# Shaping a minibinder against an XRE family transcriptional regulator

Let's begin with a histidine. It is the only one in our target, an XRE family transcriptional regulator, and it sits where a helix gives way to a loop. Its ring offers a binder both a flat face and polar edges.

Here is the target: MNSASELGATLQRTRKSHGLTQEQLAELAGISERTLRSIERGAGNPSIEAVLSVVEVLGLRIVVTE

And here is our starting minibinder, 79 residues long: MNIEGLTKIERFLYEIKQAGEASPETTLYAELIKEEEERLAKTESPEEREEIKSIIRSLKSKFVQSMAKARKEKKEANQ

Predicted complex (target, then binder):
Amino acid sequence: MNSASELGATLQRTRKSHGLTQEQLAELAGISERTLRSIERGAGNPSIEAVLSVVEVLGLRIVVTE
Amino acid sequence: MNIEGLTKIERFLYEIKQAGEASPETTLYAELIKEEEERLAKTESPEEREEIKSIIRSLKSKFVQSMAKARKEKKEANQ
């Protein structure tokens, strides 16, 4: 499992914990439902903007360390 | 111009209300999102549009958190 898969799994768990469907979160984040499914599976090449939009709507933060 | 944004948030609030998971805060944030999206539709300056978009993203986060809180409280009340 790679980092994209780990991030996607975390986003999915957080979405479910908030009681959101993929359709609802995709609409709030301004992306297609297909794009959200790809993000949650860690598949494809979603833009960083799309990923960050999902992160922000869910009330999460991404931290970058050296 | 983003009429879909108004339809999307209103539809979402309706779904949450049907589930008994809308609080007064949830409703307030949905109204605020609608107002800011209307303002965005009337704003032409790219800098002002980005500021409004940032506000909308923050309001959407608060909307989601208020809904999640109300859902948790309903679930505990049904125990």

Every structure and change in binding here is a computer prediction, with no measurement behind it.

Our histidine is His18. Binder helix 3 rests Val64, Met67 and Ala68 against it, with Arg71 on the target's Gly19. Earlier in that helix, Arg57 forms a salt bridge with target Glu56, while Lys60 and Ser61 hydrogen-bond to the target backbone. From binder helix 1, Phe12 covers the target's Leu20, Gln24 and Leu28.

Each trial mutates the best binder so far, which we call the current lead.

## The leucine patch and its borders

The first trial combines F12R, E15D and S58A, and ranks far lower. No reliable complex emerges. The binder's Glu15 and Ser58 only graze the target to begin with, so the likeliest culprit is a charge replacing Phe12 beside two target leucines, though the mutations are not separated.

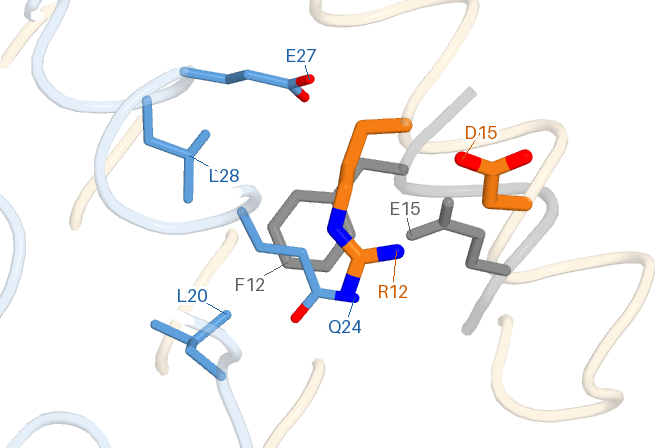
F12R and E15D near target Leu20, Gln24, Glu27 and Leu28, with old side chains gray, new ones orange and target residues blue. In every panel, a dashed line is a polar contact in that particular model; a bond that most other predictions lack is treated as absent in the text.

Next come E50K, L59Y and K60A, which together are predicted to be advantageous and give us a new lead. Binder positions 50 and 59 make no lasting target contact before or after. Ala60 gives up the lysine's hydrogen bond to the backbone of target Leu28, but touches both Leu28 and Val57, and binder Arg57 gains contact with target Ser53. Perhaps a small side chain lets the helix settle more comfortably.

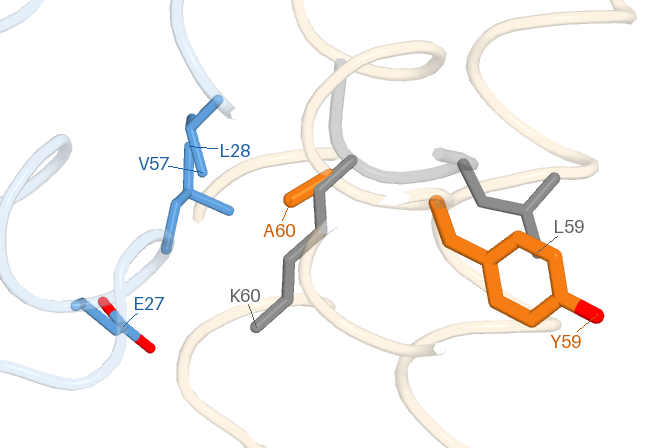
K60A and L59Y, with target Glu27, Leu28 and Val57.

Add A68V and K75E, and the design ranks higher again, so both carry forward. Binder Val68 lies against target His18, as the alanine does, plausibly offering the ring more nonpolar surface. Position 75 has no stable target contact either way, but we cannot exclude a contribution.

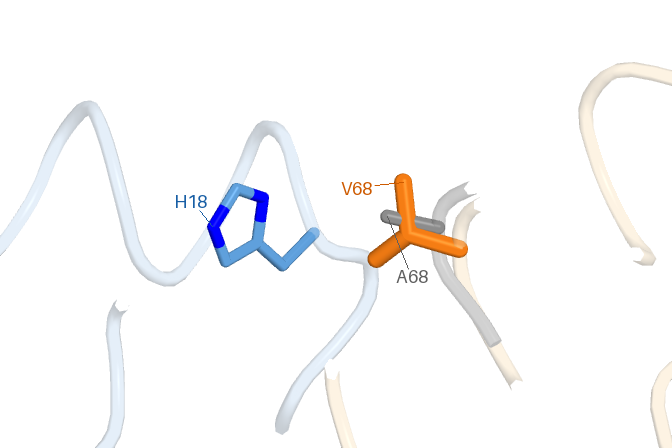
A68V beside target His18.

S61V, on its own, is predicted to be damaging. The binder's serine hydrogen-bonds to the backbone of target Glu56. Valine touches Glu56 and Val57 but has no hydroxyl to donate that bond. The binder's Ala60 and Val64 also lose contacts, suggesting that the extra bulk unsettles the helix.

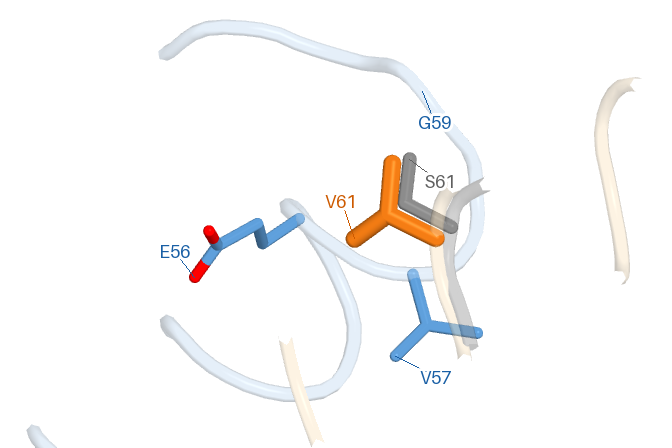
S61V with target Glu56, Val57 and Gly59.

## Around the histidine

With V68A and R71L, the binder ranks far lower. In the current lead, Arg71 lies against target His18 and hydrogen-bonds to the backbone of Ser17 and His18. Leucine merely brushes Ser17, while binder Ala68 still meets the histidine. Helix ends expose carbonyls that suit arginine, so the lost bonds probably matter.

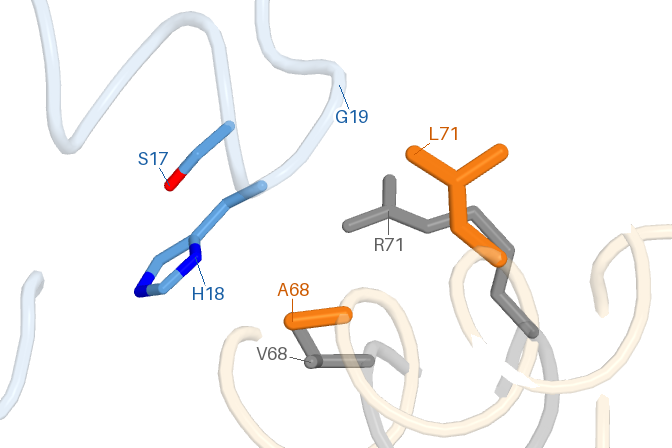
R71L and V68A near target Ser17, His18 and Gly19.

R71Y alone is predicted to be severely damaging. The binder no longer has a convincing placement. Tyrosine is large and can donate a hydrogen bond, but apparently cannot replace arginine's charge and multiple donors.

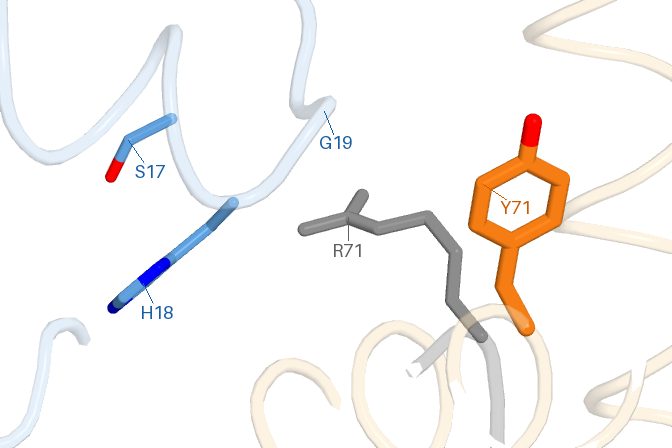
R71Y overlaid on the lead's pose, by target Ser17, His18 and Gly19.

## Along the face of helix 3

Pairing R57M with S61V ranks far below the current lead. There is no dependable structure to inspect, but neither replacement can keep its predecessor's polar link to target Glu56. Losing the salt bridge may compound the cost of S61V.

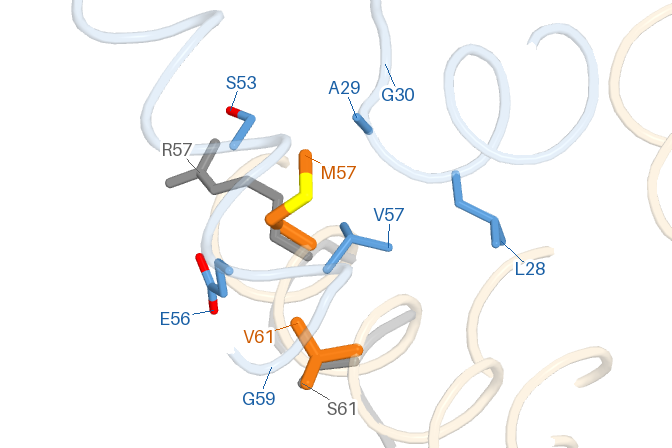
R57M and S61V overlaid on the lead's pose, near target Ser53, Glu56 and Val57.

V64I is predicted to be tolerated, ranking about level, and the lead keeps its valine. That valine touches target His18 and Leu20; isoleucine also reaches Leu28 and Val57. Meanwhile, binder Phe63 loses target Leu28, and binder Met67 loses target Leu20. The gains and losses seem to cancel.

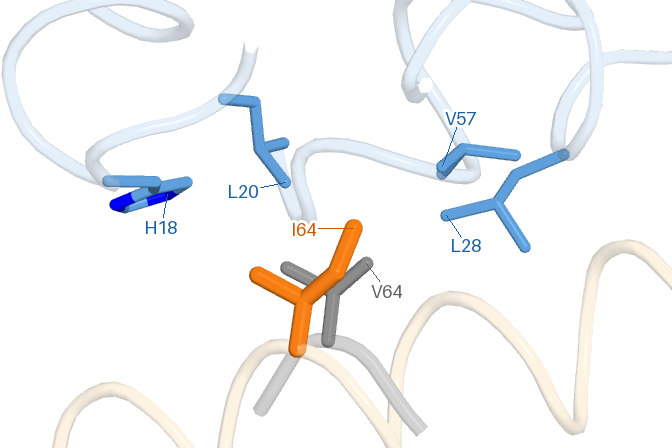
V64I among target His18, Leu20, Leu28 and Val57.

Now take K8R, F12Y and V64L, a combination that ranks much lower. Binder position 8 trades its salt bridge with target Glu27 for a backbone hydrogen bond, and Tyr12 lacks the phenylalanine's contact with target Leu28. Leu64 adds the target's Val57 and Leu58, but binder Met67 again leaves target Leu20. Any of these losses could contribute.

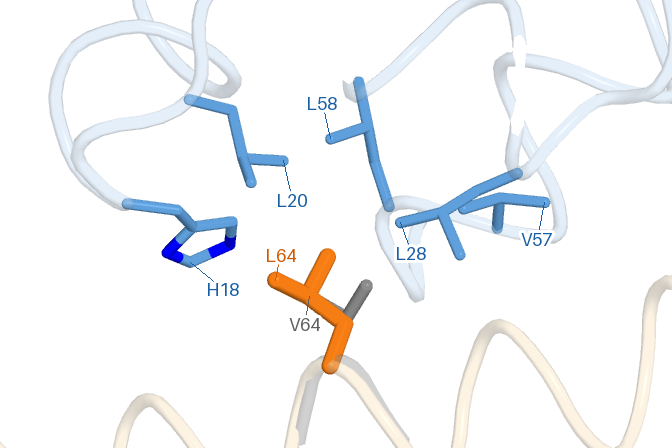
V64L with target His18, Leu20, Leu28, Val57 and Leu58.

What about R57F? It ranks lower. The binder adopts a different pose, and in place of arginine's contacts with target Ser53 and Glu56, phenylalanine meets the target's Ala4, Leu7, Ile48 and Val51. We can infer that the salt bridge helps specify where the binder sits.

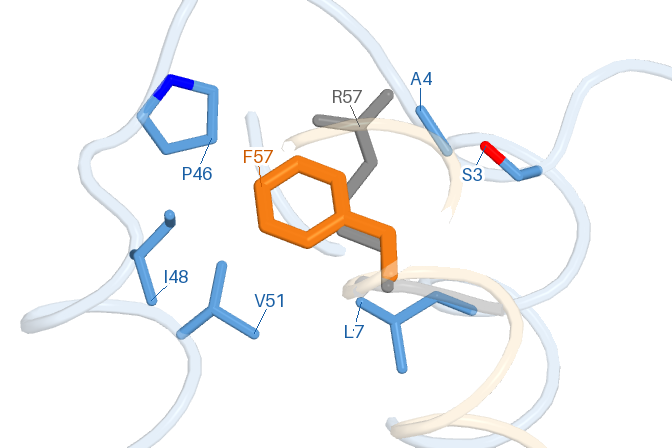
R57F near target Ala4, Leu7, Ile48 and Val51, with the earlier binder superimposed on the new pose.

The trio R57L, S61V and V68F is predicted to be highly damaging. No trustworthy arrangement appears. Both polar links to target Glu56 are again removed, which may be explanation enough, so we learn little about phenylalanine at binder position 68.

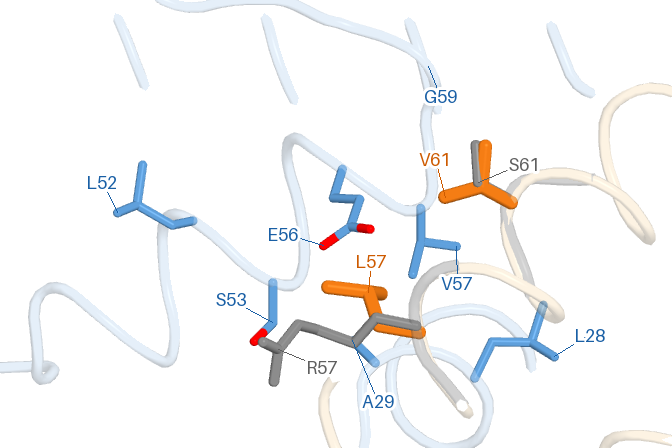
R57L and S61V overlaid on the lead's pose, beside target Ser53, Glu56 and Val57.

## The polar rim and the patch within

A trial of R11H, R57N and M67T also ranks far lower. The current lead uses these positions for salt bridges to target Glu23 and Glu56 and for contact with target Leu20. The variant's placement is uncertain, but it sheds two positive charges and shortens a nonpolar side chain, plausibly weakening all three interactions.

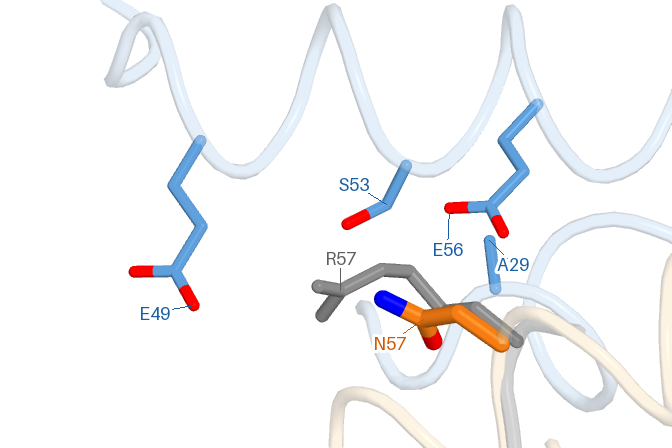
R57N overlaid on the lead's pose, with target Ala29, Glu49, Ser53 and Glu56.

S61I with R71K is predicted to be strongly damaging, and yields no credible complex. Isoleucine removes the binder's Ser61 hydroxyl, while lysine keeps Arg71's charge without its flat, branched head. Since valine at 61 is costly alone, we cannot pin this on lysine.

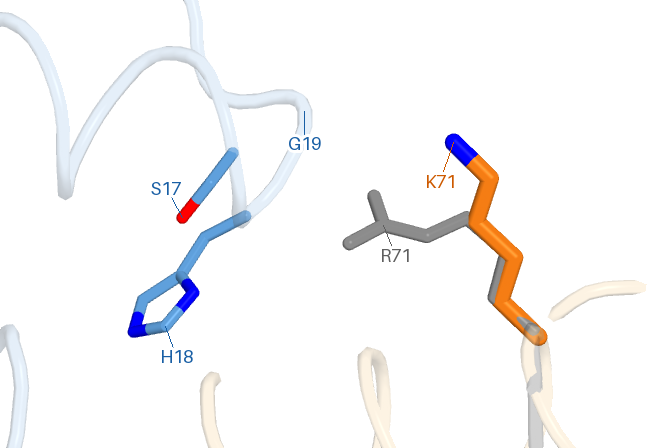
R71K overlaid on the lead's pose, next to target Ser17, His18 and Gly19.

Combine E37D, F63M and R71P, and the design ranks much lower. On binder helix 2, Asp37 keeps a negative charge near target Glu27, and on helix 3, Met63 still touches target Leu28. Pro71, however, loses the arginine's contacts and may distort its helix, making it the main suspect. Binder Arg57 picks up target Ala29, while binder Met67 parts from target Leu20.

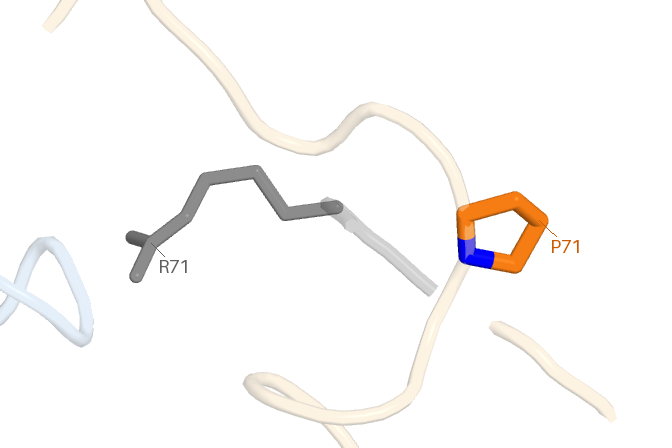
R71P, with the earlier binder superimposed on the new pose and no target residue near enough to draw.

F12R, R57H and R71S together are predicted to be very damaging. We get no reliable pose, perhaps because the mutations undermine the hold on the target's leucines, Glu56 and His18 all at once.

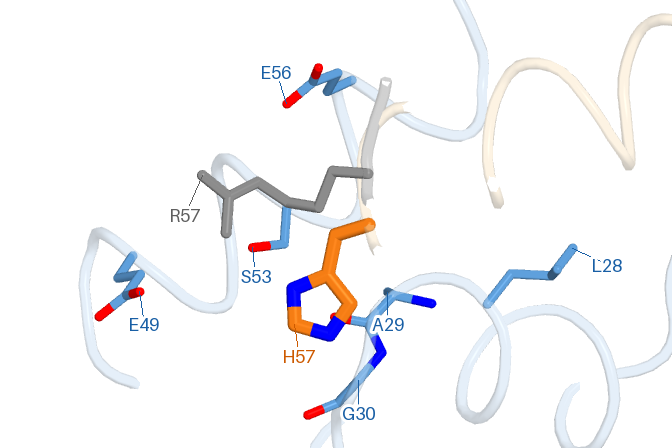
R57H overlaid on the lead's pose, near target Glu49, Ser53 and Glu56.

F12M, by itself, ranks higher and becomes the current lead. Methionine keeps the contacts with target Gln24 and Leu28, and exchanges Leu20 for Glu27. A flexible nonpolar chain may follow this target helix better than a rigid ring, though the contacts alone do not settle why.

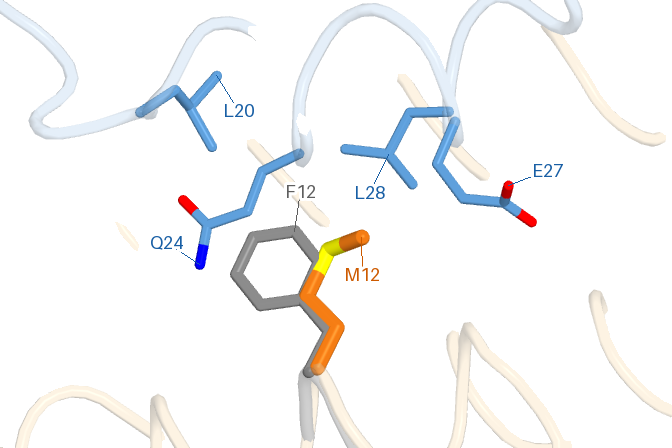
F12M with target Leu20, Gln24, Glu27 and Leu28.

## The whole interface

That design is our best overall. It carries F12M, E50K, L59Y, K60A, A68V and K75E, ranks far higher than the start, and has a confidently predicted interface.

Its sequence is: MNIEGLTKIERMLYEIKQAGEASPETTLYAELIKEEEERLAKTESPEERKEIKSIIRSYASKFVQSMVKARKEKEEANQ

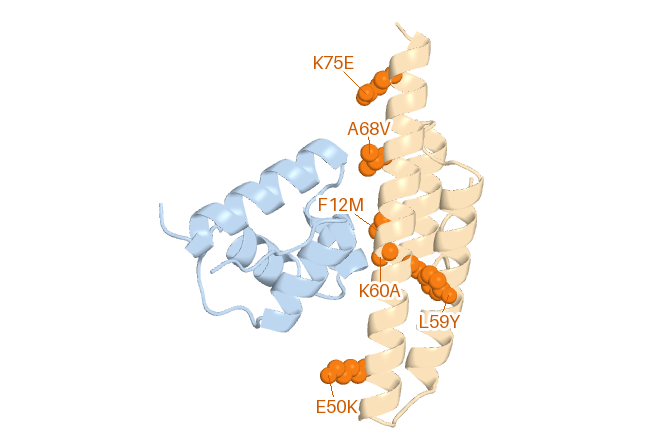
The final complex, with the target pale blue, the binder pale orange and side chains that differ from the start as orange spheres.

So what does this target want? The predictions favor three polar anchors on binder helix 3: Arg71 for the target backbone at Ser17 and His18, Arg57 for the charge of target Glu56, and little Ser61 for that glutamate's backbone. Every variant that replaces one ranks lower. On helix 1, Lys8 adds a salt bridge to target Glu27, though its value is never isolated.

Between the anchors, they favor well-fitted nonpolar side chains: methionine at binder position 12, valine or isoleucine at 64, and, on the evidence of combined mutations, alanine at 60 and valine at 68. The binder's Phe63 and Met67 complete the cover over the target's leucines.

They argue against branched bulk at binder position 61, probably against charge at 12, and above all against trading a well-placed hydrogen bond or salt bridge for more hydrophobic surface.